Interviewer: What is the target?

Designer: The protein component of ribonuclease P from Saganbacteria, or possibly one domain of it. The site spans helices, strands and adjoining loops.

Interviewer: The target sequence is MKNKEFEEVYNQGQRFYSTFFTFVVLRSDCFAWGFVISKKHGSAVCRNKIKRRLRSIVDKIKGSLSNPFRVIVIPKPGINKFKFGELVEKFIEATRKAKLIS

The starting nanobody, numbered sequentially rather than by an antibody scheme, is QVQLQESGGGLVQAGGSLRLSCVASGRTISDDLMVWFRQAPGKERKFVAAIYGDYTIYAESVKGRFTISRDNAKNTVHLQMNSLKPEDTAVYYCHSLDLENEKDYWGKGTQVTVSS

How are mutations judged?

Designer: Structures and outcomes all come from computational predictions, not measurements.

Interviewer: The first trial changes the binder's CDR2: D to W at position 54, I to L at 57 and Y to T at 58.

Designer: This is predicted to impair binding, so the starting design remains our template, the best so far. D54 hydrogen-bonds to the target's K39 backbone, I57 touches target N3 and F6, and Y58 grazes N3. The variant cannot be placed reliably, leaving the cause unclear.

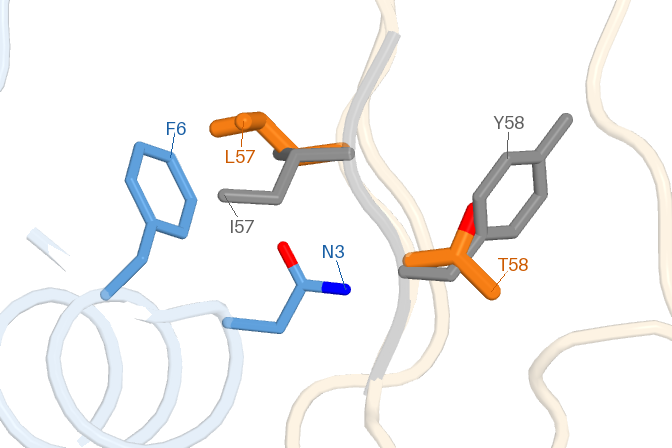
Positions 57 (I to L) and 58 (Y to T), overlaid on the template's pose near target N3 and F6, with old side chains gray, new ones orange and target residues blue. These views use one predicted model apiece and draw its polar contacts as dashes; the description keeps to bonds found in a majority of the models.

Interviewer: What about L to F at position 33, in CDR1, with A to N at 59, in CDR2?

Designer: A predicted gain, making this the template. L33 touches only target Y10, whereas the larger ring also reaches F6, V36 and I74, plausibly filling a hydrophobic patch. N59 hydrogen-bonds to target E7, which alanine's side chain cannot do. Binder L97 gains contact with target Y10, while binder F47 loses a backbone hydrogen bond to target N11.

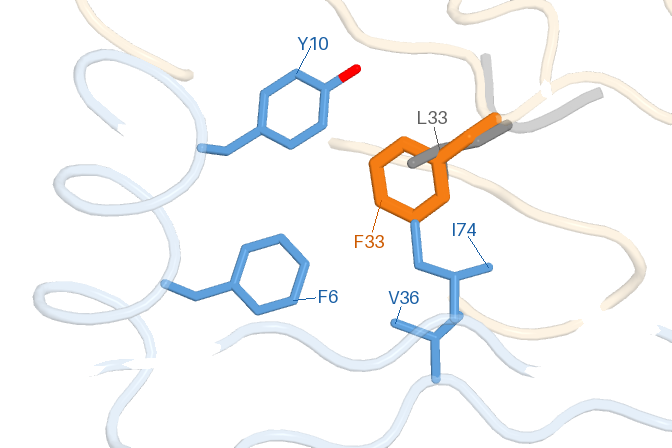
L to F at position 33, with target F6, Y10, V36 and I74.

Interviewer: And in CDR3, E to W at position 100 and E to F at 102?

Designer: That is expected to be a weaker binder. E100 forms a salt bridge with target K76, and E102 lies against target Y17. The new pose is uncertain, but tryptophan cannot supply that charge pairing.

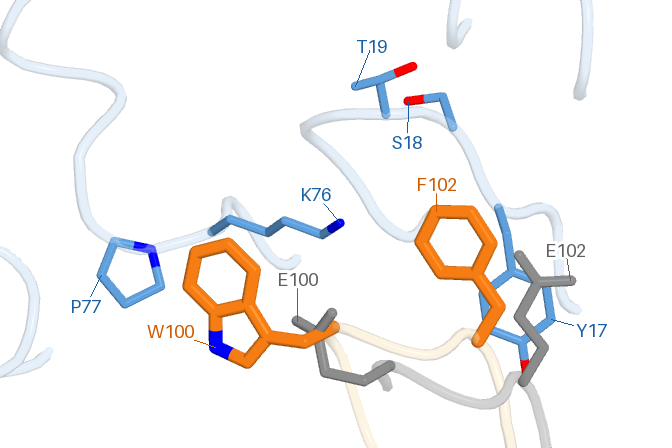
E to W at position 100 and E to F at 102, near target Y17 and K76.

Interviewer: F to Y at position 33, with D to N at 54?

Designer: A large predicted loss, with no dependable pose. Tyrosine may push a hydroxyl into the hydrophobic patch, while asparagine removes a negative charge beside target K39. Either could matter.

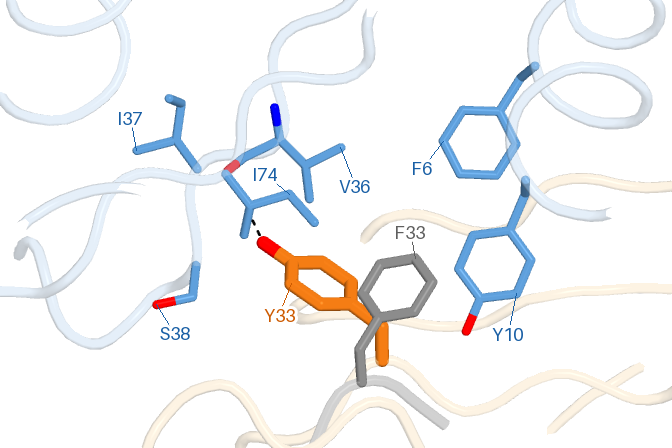
F to Y at position 33, near target F6, Y10, V36 and I74.

Interviewer: Y to R at position 52, Y to T at 55 and E to L at 102?

Designer: Binding is predicted to be much weaker. Both CDR2 tyrosines rest against target V36, and the template's E102 meets target Y17. Losing two rings may uncover that valine, though the variant's placement is unresolved.

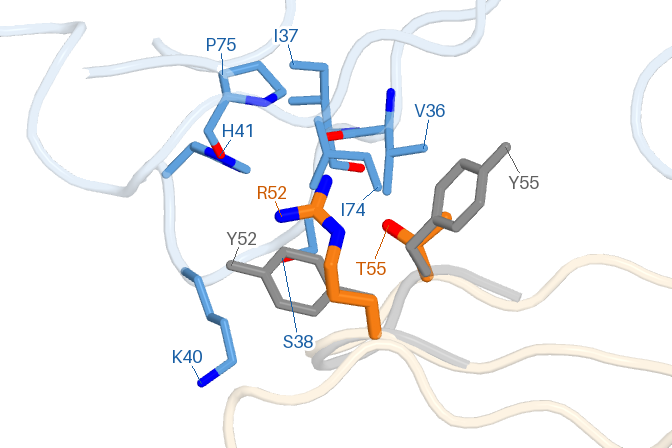
Y to R at position 52 and Y to T at 55, overlaid on the template's pose near target V36 and K40.

Interviewer: G to H at position 53, K to R at 103 and D to E at 104?

Designer: These are predicted to improve binding greatly, and all three enter the template. G53 only skims target S38 and K40; histidine settles against K40, which binder Y52 stops touching. D104 has no steady partner, but the longer glutamate reaches target R15 for a salt bridge. Position 103 just brushes target Y17 either way. The new contacts are plausible contributors, though neither is isolated.

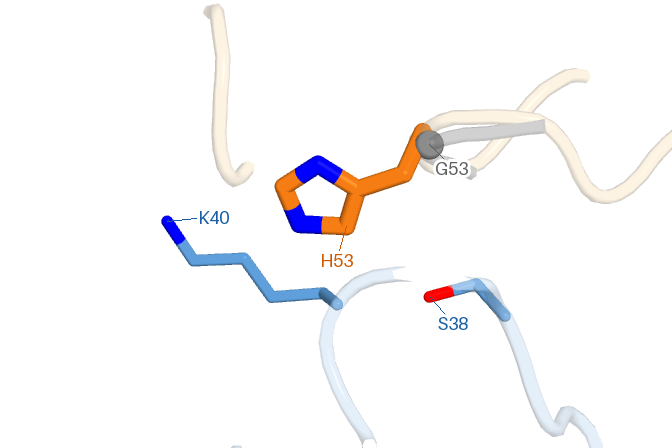
G to H at position 53, with target S38 and K40.

Interviewer: Y to N at position 55, I to Y at 57 and N to R at 59?

Designer: Expect a much weaker binder. The template's residues contact target V36, F6 and E7, respectively. Arginine might seem suited to E7, but this combination yields no trustworthy pose to show that pairing.

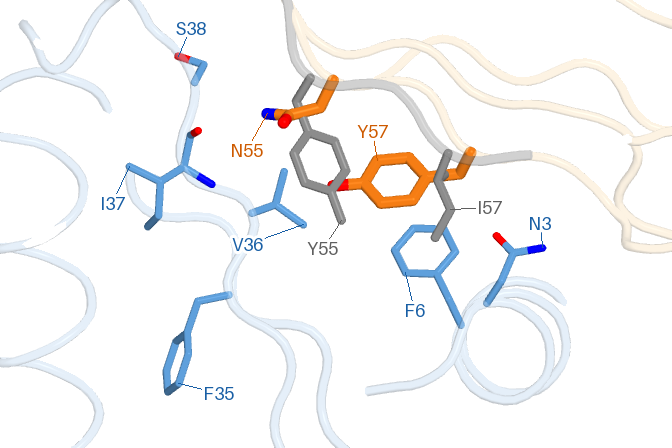
Y to N at position 55 and I to Y at 57, near target N3, F6 and V36.

Interviewer: Y to H at position 52 and L to T at 99?

Designer: The predicted loss is large. H52 keeps target V36 and T99 keeps target T22, but both lose target I74. Smaller, more polar side chains seem to cover that hydrophobic residue poorly.

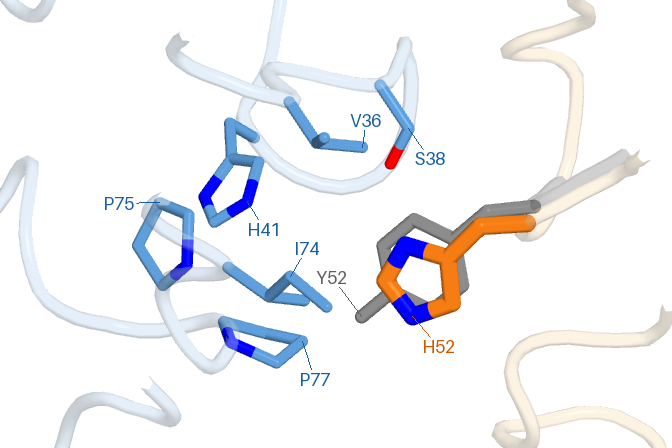
Y to H at position 52, near target V36 and I74.

Interviewer: F to A at position 33, Y to R at 58 and L to R at 97?

Designer: This is predicted to impair binding severely. F33 and L97 both touch target Y10, and Y58 has a backbone hydrogen bond to target N3. No clear pose emerges, but removing a ring and adding charge could disrupt the packing around Y10.

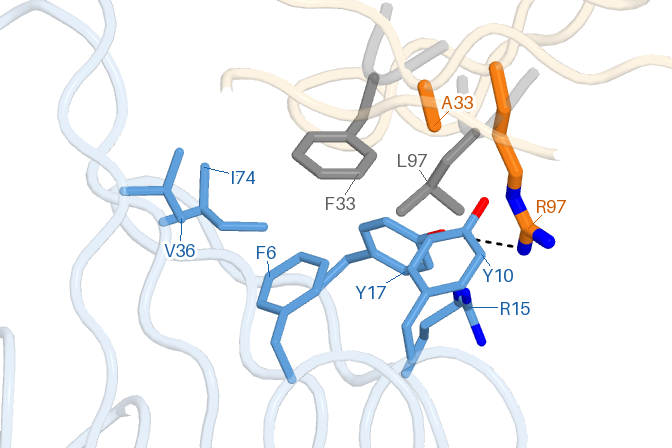
F to A at position 33 and L to R at 97, near target Y10 and R15.

Interviewer: I to M at position 57 and L to I at 99?

Designer: Another large predicted loss. M57 retains target N3 and F6, while I99 trades target T22 and I74 for K76. That points tentatively to position 99, where branching nearer the backbone may spoil the fit.

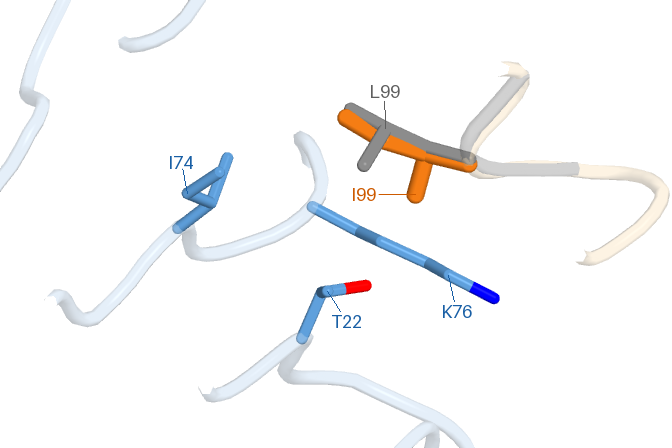
L to I at position 99, with target T22, I74 and K76.

Interviewer: H to D at position 53, I to A at 57 and L to D at 97?

Designer: The variant is expected to be a far weaker binder. The original residues meet target K40, F6 and Y10, respectively. Its pose is unreliable, though shrinking one hydrophobic side chain and charging another probably costs packing.

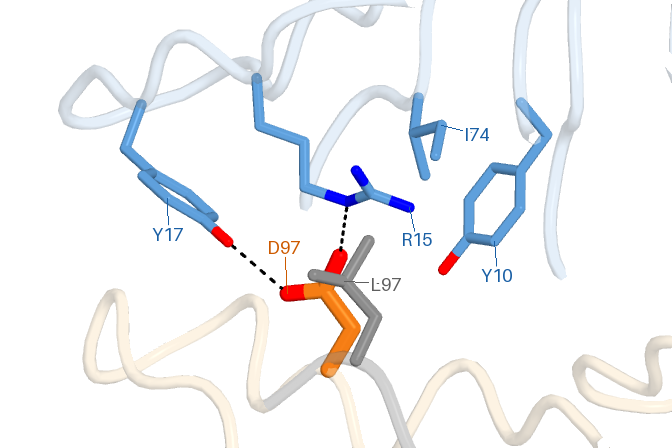
L to D at position 97, near target Y10 and R15.

Interviewer: F to Y at position 33, now with N to G at 59?

Designer: Predicted binding drops sharply, with no settled pose. Glycine cannot keep the side-chain hydrogen bond to target E7. Both variants with Y33 fare badly, casting suspicion on its hydroxyl without isolating it.

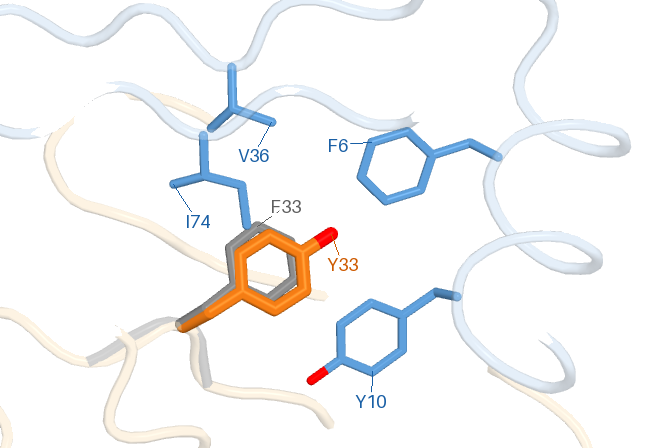
F to Y at position 33, overlaid on the template's pose near target F6, Y10 and V36.

Interviewer: Y to M at position 55, N to Y at 59 and E to W at 104?

Designer: A substantial predicted loss. This replaces the ring on target V36, the amide bonded to target E7 and the acid paired with target R15. Without a credible pose, their effects cannot be separated.

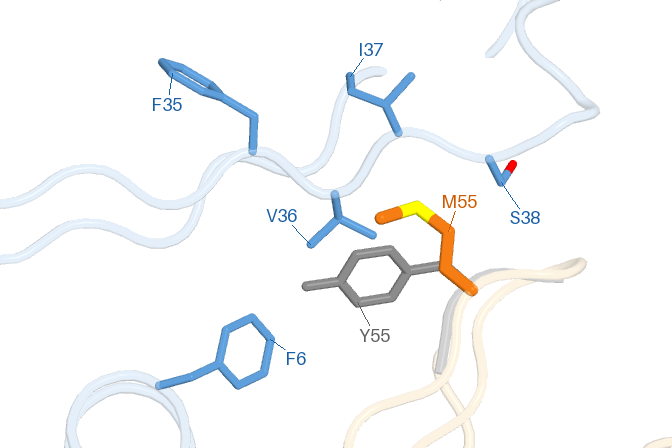
Y to M at position 55, overlaid on the template's pose near target V36.

Interviewer: F to I at position 33, Y to H at 52 and H to W at 95?

Designer: Together they are predicted to impair binding greatly. F33 and Y52 share target V36, while H95 in CDR3 hydrogen-bonds to target Y10. Tryptophan might crowd that spot, but the new arrangement is uncertain.

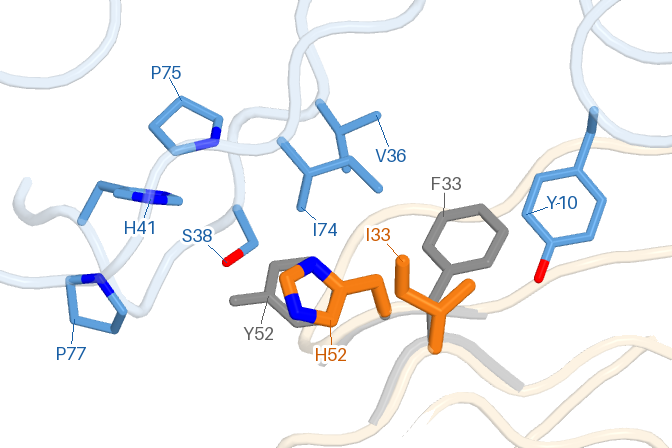
F to I at position 33 and Y to H at 52, overlaid on the template's pose near target Y10, V36 and I74.

Interviewer: F to W at position 33, V to L at 35 and L to I at 97?

Designer: This should be a much weaker binder, by prediction. All three template residues touch target Y10. No firm pose results, but since the replacements remain hydrophobic, size and shape are likely culprits.

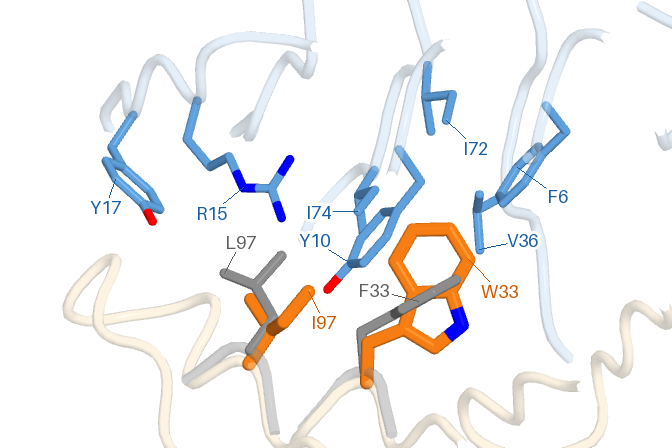
F to W at position 33 and L to I at 97, near target F6, Y10 and V36.

Interviewer: F back to L at position 33, and N back to A at 59?

Designer: Reverting is predicted to impair binding. L33 keeps target Y10 but loses F6 and V36, and A59 touches target E7 without the hydrogen bond. Binder E60 gains a backbone hydrogen bond to E7, while binder R45 loses its bond to target N11. This supports F33 and N59 as a pair.

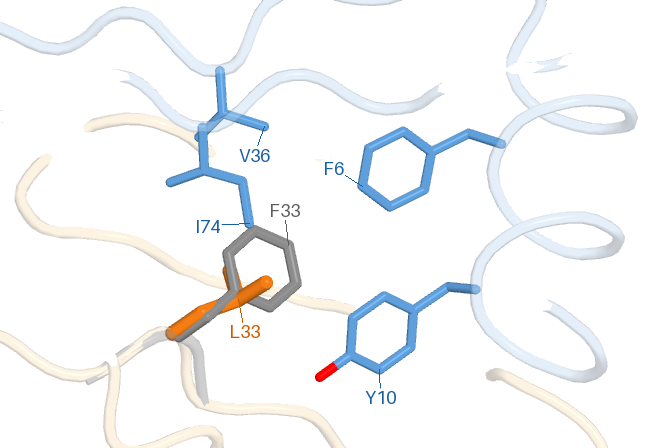
F to L at position 33, with target F6, Y10, V36 and I74.

Interviewer: H to D at position 53, Y to E at 55 and N to D at 101?

Designer: The predicted loss is steep, and the pose indeterminate. H53 contacts target K40, Y55 covers target V36, and N101 has no steady partner. Acids might seem attractive near lysines, but glutamate probably suits the valine poorly.

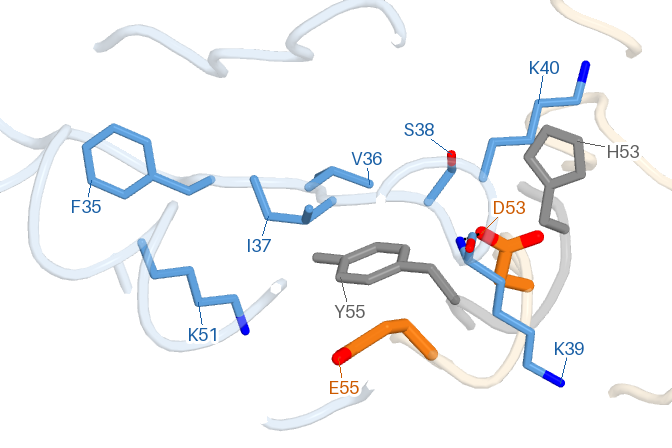
H to D at position 53 and Y to E at 55, near target V36, K39 and K40.

Interviewer: N to H at position 59 and E to Q at 104?

Designer: This is expected to be a far weaker binder. H59 still touches target E7 and Q104 still touches target R15, but the hydrogen bond and salt bridge vanish, and binder F47 loses target Y10. Proximity alone appears insufficient.

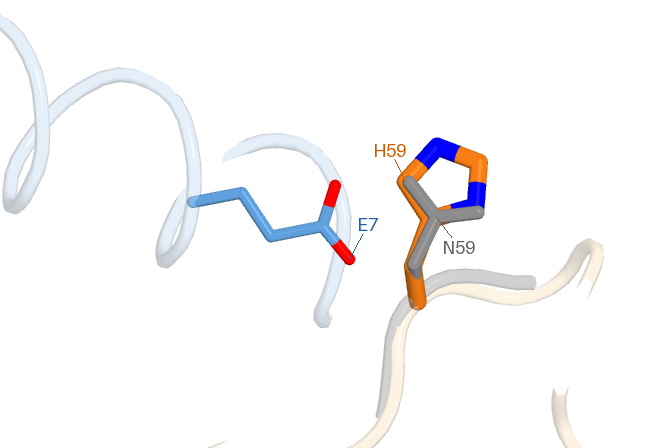
N to H at position 59, with target E7.

Interviewer: Which design is best overall?

Designer: The template from trial six, carrying F33, H53, N59, R103 and E104. It has a confidently modelled interface and is expected to be a much stronger binder than the start.

Its sequence is QVQLQESGGGLVQAGGSLRLSCVASGRTISDDFMVWFRQAPGKERKFVAAIYHDYTIYNESVKGRFTISRDNAKNTVHLQMNSLKPEDTAVYYCHSLDLENEREYWGKGTQVTVSS

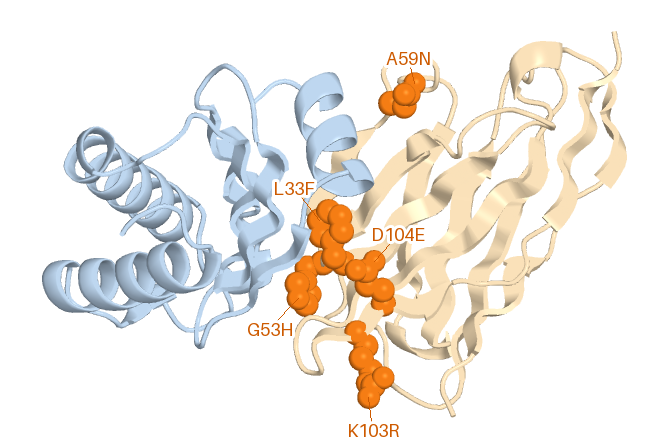
The final complex, with the target pale blue, the binder pale orange and side chains differing from the start as orange spheres.

Interviewer: What does this target want from a binder?

Designer: The predictions favor closely fitted hydrophobic packing. Binder F33, V35, H95, L97 and framework F37 and F47 surround target Y10. Binder Y52 and Y55 cover target V36, I57 meets target F6, and L99 reaches target T22 and I74.

Around that, they favor specific partners: binder N59 for target E7, E104 for R15, D54 for the K39 backbone and H53 for K40. They disfavor shrinking, enlarging or charging the hydrophobic contacts, and giving up those polar bonds. Because mutations always come in groups, each single-position preference remains an inference.